# Reading a nanobody interface against ribosomal protein mL49

The target is the large ribosomal subunit protein mL49 from Tuber.

Target sequence: MLPTTNCYIVQRKIEPLPYFVHRTENNNFPVYQEYKAGGNKLQTRIRRVEGNLQFLRDQIESALRMEKGQVKISSLAGHVIVKGRRRDEIVRFLSDLGF

Starting nanobody, numbered sequentially along its chain: QVQLQESGGGLVQAGGSLRLSCVASGRSISSAMSVWFRQAPGKERKFVAAIYRSGTRYAESVKGRFTISRDNAKNTVHLQMNSLKPEDTAVYYCHSYYFKTGEEYWGKGTQVTVSS

Predicted starting complex, target first:
């Protein structure tokens, strides 16, 4: 948790979020289903993440009940990468947070 | 050393408007998350609005009435408060958070009082 002590006092509502996921120019969630590693591995990429990518990764691990290591971060690109075919779940998750 | 200074508070009639400003010195706020909180007497400090590099978020109680904005050239964050209600009465605090370093800063607060 990176926000102030006062932010932690209200963290059950998790505002302000220590990150922001910006929609594309076409007002779509920047969430993409990908094929990797010779075409036999599916992953889902969240782009346009500003701020604390670790916080978002941890939220997704918890919300989707994923094991440690199944959600990864590309810090330079500002991306969070989720193992598997999870686009609909992730879009629902972001929509429920008000992005 | 970063300092945040709020201004623009005061007494206003219900239905009126105020514009709060938070001027930062010592560091650019263009790379920070800037946040307004408010605290009514005897209550805990509550989130009002946040501005990120590329987006904004608002507490449900102020959506549609308040607008947060940033002027990077003046290193200033604003909170435009419209359609004010007595329940908006509080001390409003400016807060900056820098993601890369975890550093955070608070202003001294400015009083907003909304009379019926």

Every structure and binding outcome here comes from prediction, and none has been measured.

## 1. Tyr52Gln and Tyr97Pro

The binder's Tyr52, in CDR2, lies against the target's Tyr19 and Phe20 and hydrogen-bonds to the Leu17 backbone, while Tyr97 in CDR3 makes no lasting contact. What happens with glutamine and proline in their places?

Predicted affinity decreases sharply, and no reliable complex emerges. Glutamine gives up an aromatic surface and proline may distort the backbone, so either could be responsible.

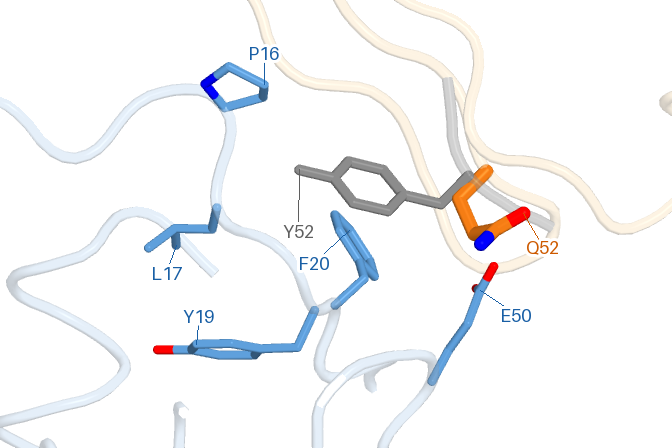
Tyr52Gln, overlaid on the earlier pose near target Leu17, Tyr19 and Phe20, with the old side chain gray, the new one orange and target residues blue. In every panel, a dashed line is a polar contact in that particular model; the discussion ignores those that don't recur across predictions.

## 2. Gly55Ser and Tyr97Val

Gly55 in CDR2 only grazes the target's Phe20. What comes of giving it a serine side chain while shrinking the idle Tyr97 to valine?

The modelled interaction gets stronger, and this variant becomes the working design. Ser55 meets Phe20 and hydrogen-bonds to the target's His22, while Val97 brushes Pro16. The binder shifts, with Tyr52 leaving Leu17 and Tyr19 and reaching His22. Serine's hydrogen bond is a plausible contributor, though the two replacements cannot be separated.

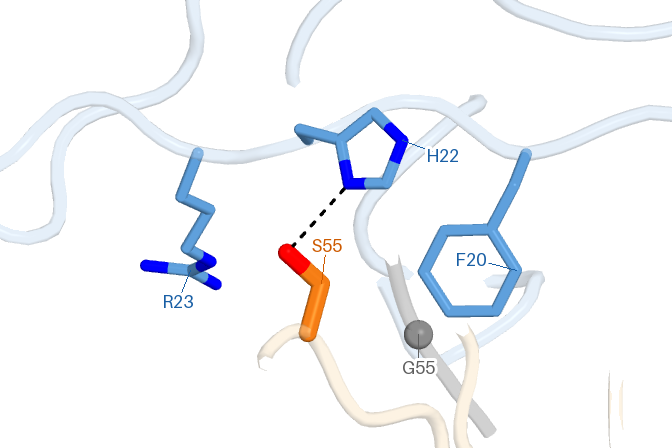
Gly55Ser beside target Phe20, His22 and Arg23.

## 3. Tyr52Phe, Arg57Leu and Tyr58Arg

Tyr52 now touches the target's Phe20, His22 and Glu50. Arg57 forms a salt bridge with Glu15, hydrogen-bonds to the Leu97 backbone and lies against Leu17, Phe20, Gly98 and Phe99 of the target. Tyr58 bonds to Gly98, backbone to backbone. How does changing all three CDR2 residues play out?

The result is a large decrease in predicted affinity, with no dependable pose. Leucine cannot make arginine's polar contacts, which suggests one cause among several.

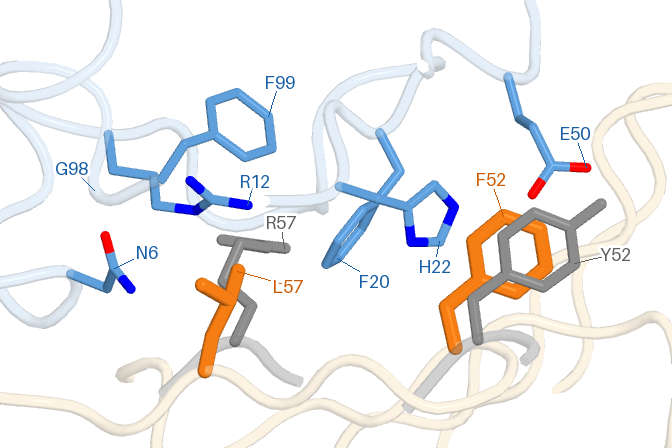
Arg57Leu and Tyr52Phe with target Phe20, His22, Glu50, Gly98 and Phe99.

## 4. Ser55Asn and Glu104Gln

Ser55 sits against the target's Phe20 and His22, whereas Glu104 in CDR3 has no regular partner. What do two amides do here?

They make the modelled interaction much weaker and leave the binder's position uncertain. Asparagine can hydrogen-bond, but it may be too bulky for serine's place. Its effect is not isolated.

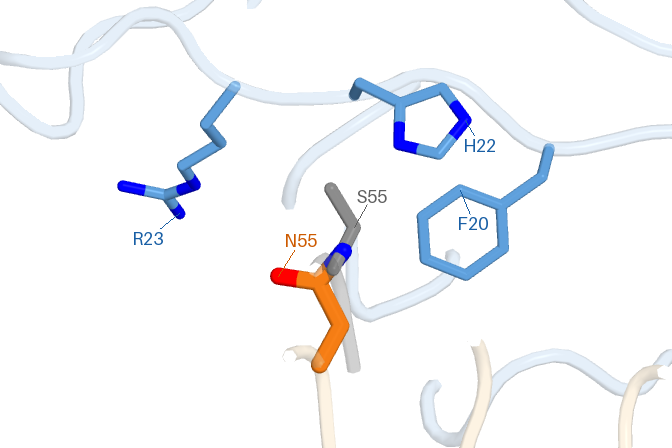
Ser55Asn near target Phe20, His22 and Arg23.

## 5. Tyr52Arg and Tyr58Asn

Tyr52 borders the target's acidic Glu50 as well as Phe20 and His22, and Tyr58 holds Gly98 through its backbone. How do arginine and asparagine fare?

Predicted affinity decreases steeply, and the complex cannot be placed with confidence. Arginine could in principle pair with Glu50, but it may suit the neighbouring rings poorly.

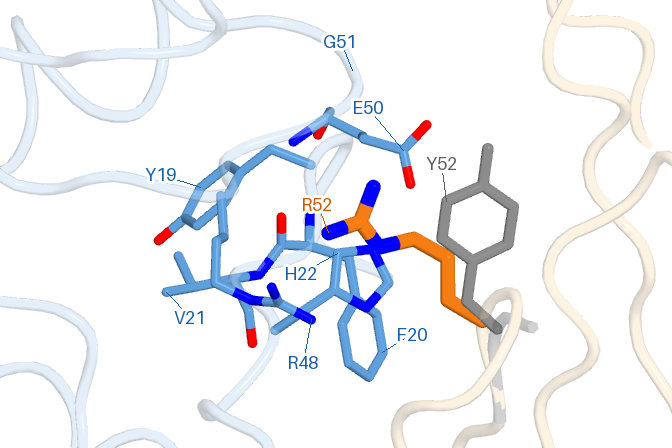
Tyr52Arg, overlaid on the earlier pose beside target Phe20, His22 and Glu50.

## 6. Tyr52Asn, Thr56Ile and Arg57Ser

Thr56 in CDR2 skims the target's Phe20 and Gly98, close to the extensive contacts of Tyr52 and Arg57. What if it grows while those two shrink?

The modelled interaction gets far weaker, without a settled pose. Losing both the ring and the salt bridge probably costs more than isoleucine could supply.

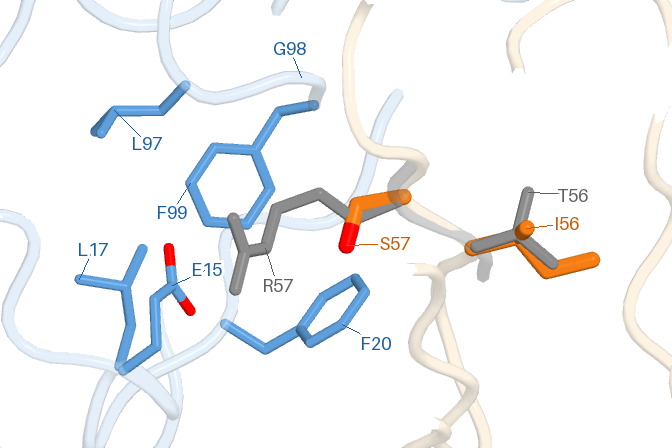
Arg57Ser and Thr56Ile, overlaid on the earlier pose near target Glu15, Phe20 and Gly98.

## 7. Met33Tyr, Tyr52Phe and Ser55Met

Met33 in CDR1 rests on the target's Pro16 and Phe20, and Tyr52 and Ser55 also touch Phe20. What follows from surrounding that ring with tyrosine, phenylalanine and methionine?

A large decrease in predicted affinity follows, with no trustworthy arrangement. Larger residues at 33 and 55 may crowd the site, and methionine lacks serine's hydroxyl for His22.

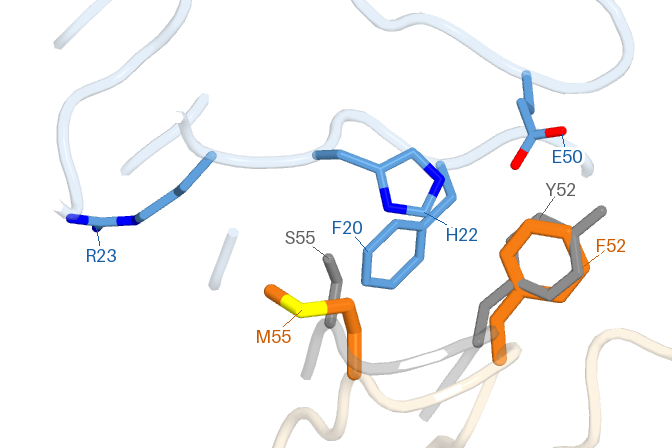
Tyr52Phe and Ser55Met with target Phe20, His22 and Glu50.

## 8. Ala50Ser and Ser55Lys

Ala50 in CDR2 has only slight contact with the target's Phe20, while Ser55 bonds to His22. What is the effect of making one polar and the other long and positive?

Again the modelled interaction gets much weaker and the pose is unresolved. Lysine may fit badly where serine sat, although Ser50 could share the blame.

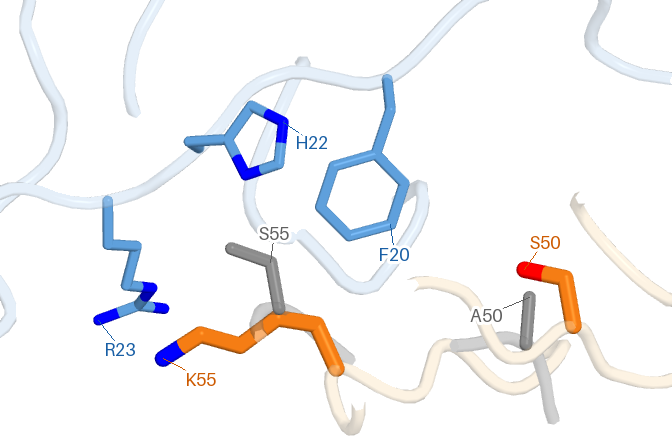
Ser55Lys and Ala50Ser near target Phe20, His22 and Arg23.

## 9. Tyr52Asp

How does aspartate alone behave in place of the ring that touches the target's Phe20, His22 and Glu50?

Predicted affinity decreases greatly, and no convincing complex forms. This time the loss belongs to position 52. Aspartate likely offers too little nonpolar surface and brings a negative charge close to Glu50.

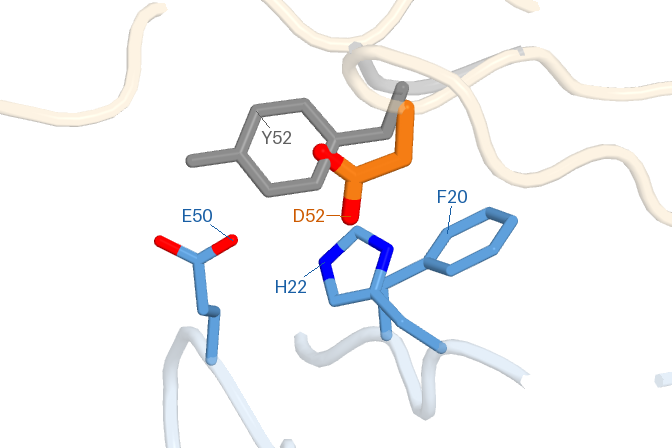
Tyr52Asp, overlaid on the earlier pose with target Phe20, His22 and Glu50.

## 10. Tyr52Phe

What if Tyr52, against those same three target residues, loses only its hydroxyl?

Predicted affinity increases, so Phe52 enters the working design. It keeps all three contacts, and the binder's Phe99 in CDR3 now reaches Glu50. Tyr52 had no hydrogen bond in the shifted pose, so removing its hydroxyl may spare the cost of burying an unpaired polar group. The losses in variants 3 and 7 therefore probably arose from their other replacements.

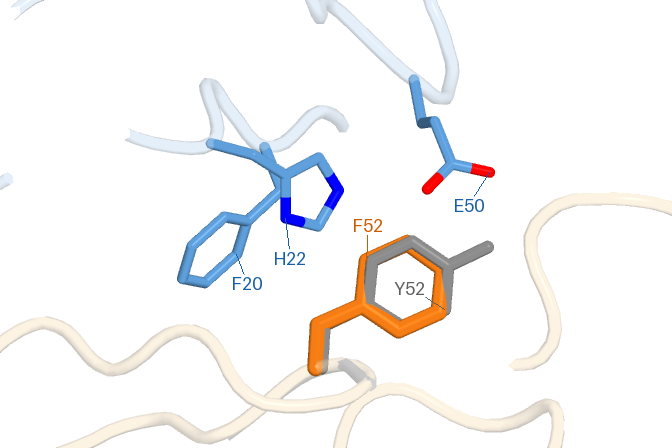
Tyr52Phe against target Phe20, His22 and Glu50.

## 11. Arg53His, Ser55Lys and Arg57Met

Arg53 in CDR2 touches the target's His22 and forms a salt bridge with Glu50. Ser55 bonds to His22, and Arg57 pairs with Glu15. What do histidine, lysine and methionine make of these roles?

The modelled interaction becomes far weaker, with no reliable placement. Both salt-bridging arginines and the serine hydroxyl go at once, so no single cause stands out.

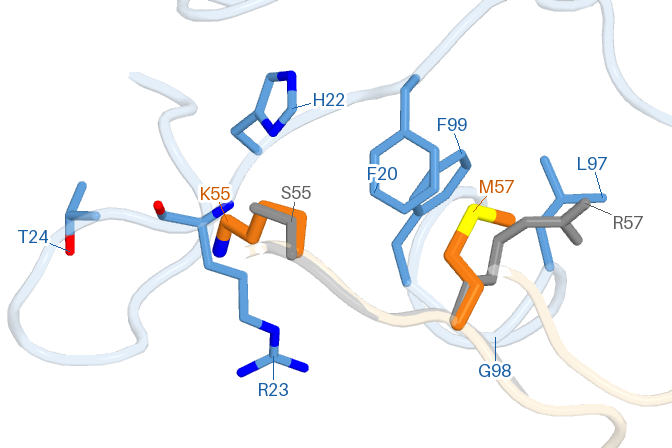
Arg57Met and Ser55Lys, overlaid on the earlier pose near target Phe20, His22 and Leu97.

## 12. Ser55Glu and Thr56Ile

Ser55 engages the target's Phe20 and His22, and Thr56 lightly meets Phe20 and Gly98. What happens when both are enlarged, one with a negative charge?

Predicted affinity decreases heavily, and the pose is in doubt. Every larger substitute for Ser55 has accompanied a loss, which hints at limited room, but each came with other replacements.

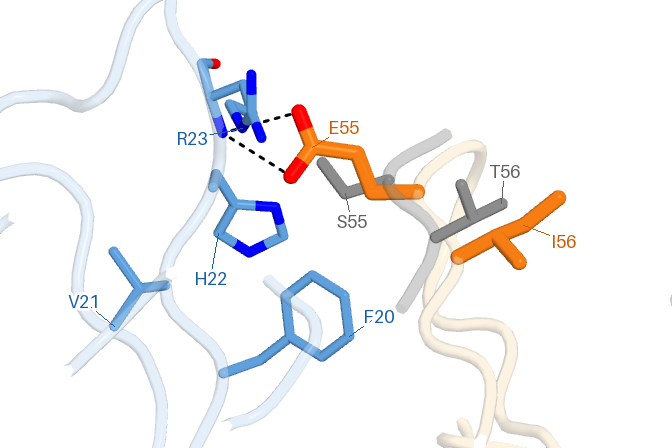
Ser55Glu and Thr56Ile beside target Phe20, His22 and Arg23.

## 13. Phe52Lys, Arg53Leu and Thr56Ser

Phe52 and Arg53 both touch the target's His22 and Glu50, while Thr56 remains marginal. How does the binder respond if the positive charge moves from 53 to 52 and Thr56 is trimmed?

Its modelled interaction gets much weaker, and no pose is well supported. The variant probably sacrifices both the nonpolar packing at 52 and the salt bridge at 53.

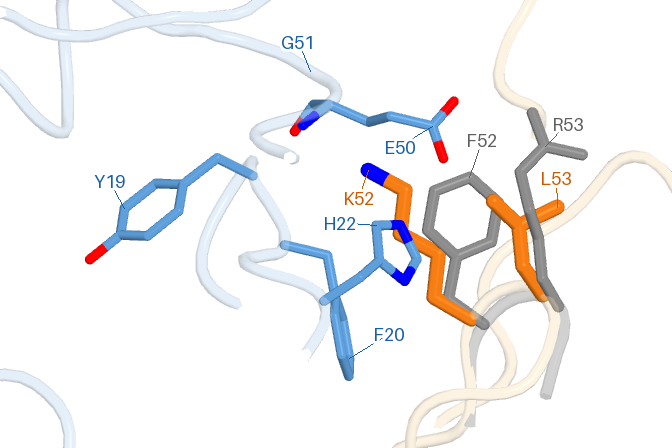
Phe52Lys and Arg53Leu, overlaid on the earlier pose with target Phe20, His22 and Glu50.

## 14. Tyr58Ile, Val97Tyr and Glu104Gln

Tyr58 bonds through its backbone to the target's Gly98, Val97 grazes Pro16, and Glu104 has no stable contact. What comes of isoleucine at 58, the original tyrosine at 97 and glutamine at 104?

Predicted affinity increases, and all three replacements join the working design. Ile58 keeps the backbone bond, Tyr97 lies against Pro16 and Pro18, and Gln104 brushes Pro16. Arg57 stops packing against the target's Leu97 but retains its hydrogen bond there.

Aromatic rings pack well on proline, so Tyr97 may help in this pose, though the credit cannot be divided. Gln104's presence here also points toward Asn55 as the trouble in variant 4.

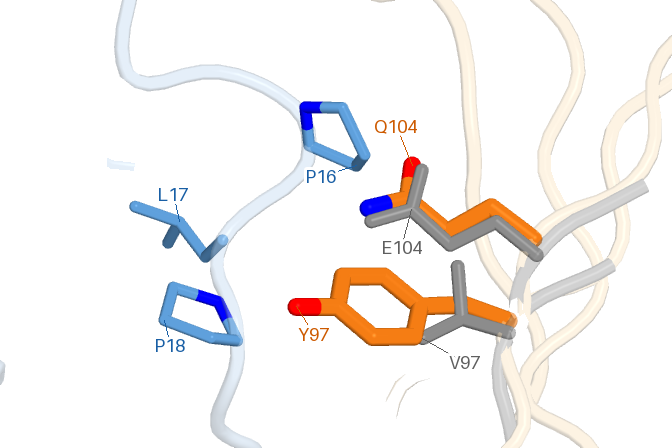
Val97Tyr and Glu104Gln near target Pro16, Leu17 and Pro18.

## 15. Arg57Gly

Arg57 links the target's Glu15 and Leu97 backbone while touching Leu17, Phe20, Gly98 and Phe99. What happens without its side chain?

The modelled interaction gets far weaker. Gly57 merely skims Phe20 and Gly98, and the binder's framework residue Phe47 leaves Glu15. New binder contacts with the target's Lys13, Ile14 and Pro16 apparently cannot compensate.

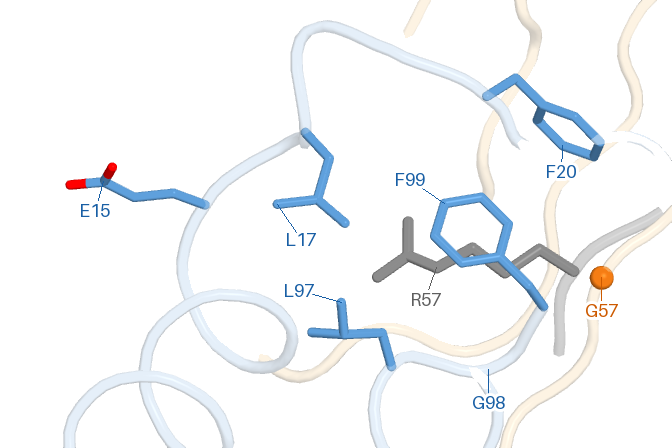
Arg57Gly among target Glu15, Leu17, Phe20 and Leu97 to Phe99.

## 16. Arg57Met

Methionine is long and flexible like arginine, but uncharged. How does it fare in Arg57's place between the target's Glu15 and Leu97?

Here too, predicted affinity decreases sharply. Met57 still packs against the target's Phe20, Gly98 and Phe99, but the salt bridge, hydrogen bond and Leu17 contact disappear. Arginine's charged tip therefore seems to supply what nonpolar bulk cannot.

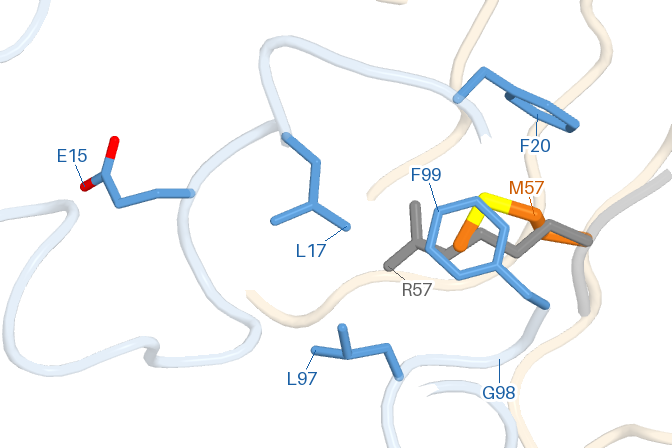
Arg57Met among target Glu15, Leu17, Phe20 and Leu97 to Phe99.

## 17. Phe52Leu

Phe52 lies against the target's Phe20, His22 and Glu50. What changes when leucine stands in for the ring?

Predicted affinity stays about the same, and the working design keeps phenylalanine. Leu52 touches the same residues, although Arg53 loses contact with His22. The position appears to need a sizeable nonpolar side chain, aromatic or not.

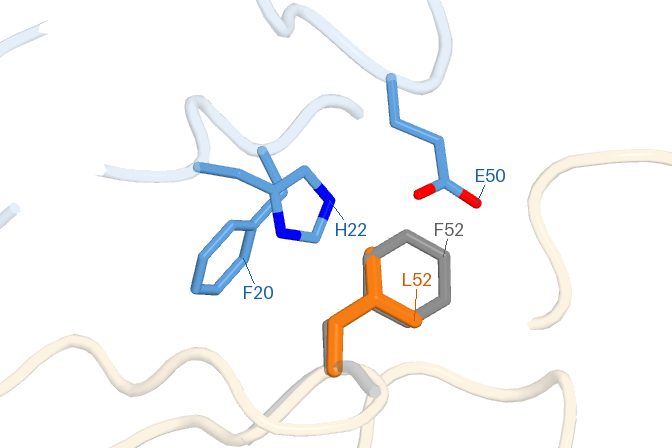
Phe52Leu against target Phe20, His22 and Glu50.

## 18. Thr56Gly and Arg57Val

Thr56 just reaches the target's Phe20, while Arg57 holds Glu15 and the Leu97 backbone. What results from shortening both?

The modelled interaction ends up much weaker. Gly56 still grazes Phe20, and Val57 meets the target's Phe20, Gly98 and Phe99, but arginine's polar contacts vanish, as does Ile58's bond to Gly98. The single replacements at 57 suggest that losing arginine is enough to explain this.

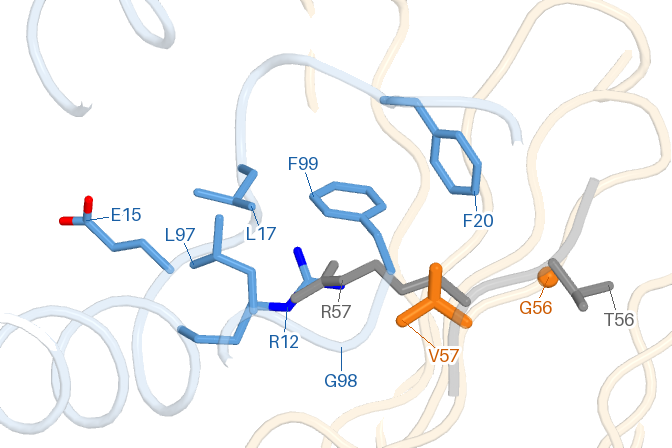
Arg57Val and Thr56Gly near target Glu15, Phe20 and Leu97 to Phe99.

## What the predictions favor

Variant 14 is the best overall, with a confidently modelled interface and much higher predicted affinity than the start. It carries Tyr52Phe, Gly55Ser, Tyr58Ile and Glu104Gln, with position 97 back at tyrosine.

Final sequence: QVQLQESGGGLVQAGGSLRLSCVASGRSISSAMSVWFRQAPGKERKFVAAIFRSSTRIAESVKGRFTISRDNAKNTVHLQMNSLKPEDTAVYYCHSYYFKTGEQYWGKGTQVTVSS

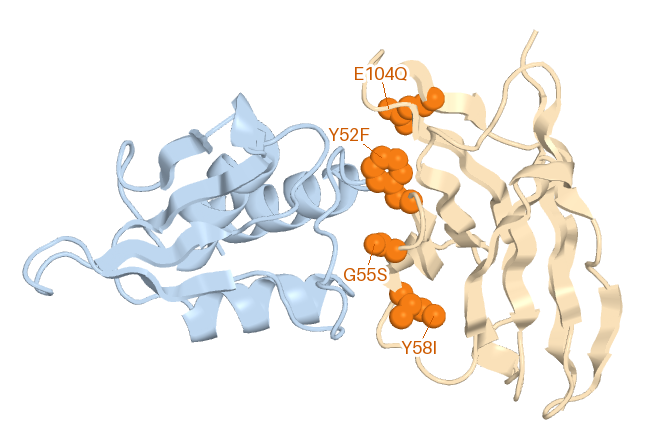
The final complex, with the target pale blue, the binder pale orange and side chains that differ from the start shown as orange spheres.

The predictions favor a binder that grips the target's loops mainly through CDR2. The clearest preferences are arginine at 57, joining the target's Glu15 and Leu97 backbone, and phenylalanine or leucine at 52, against Phe20 and His22. With less direct evidence, they favor a small serine at 55 for His22 and arginine at 53 for Glu50. Position 58 bonds through its backbone and accepts tyrosine or isoleucine.

Around this core, the binder's Met33 meets Phe20, and its Phe37, Phe47, His95, Tyr97 and Phe99 cover the target's stretch from Glu15 to Tyr19. The predictions argue against removing Arg57 or placing aspartate at 52 and, more tentatively, against other charged or amide side chains at 52 and bulky ones at 55.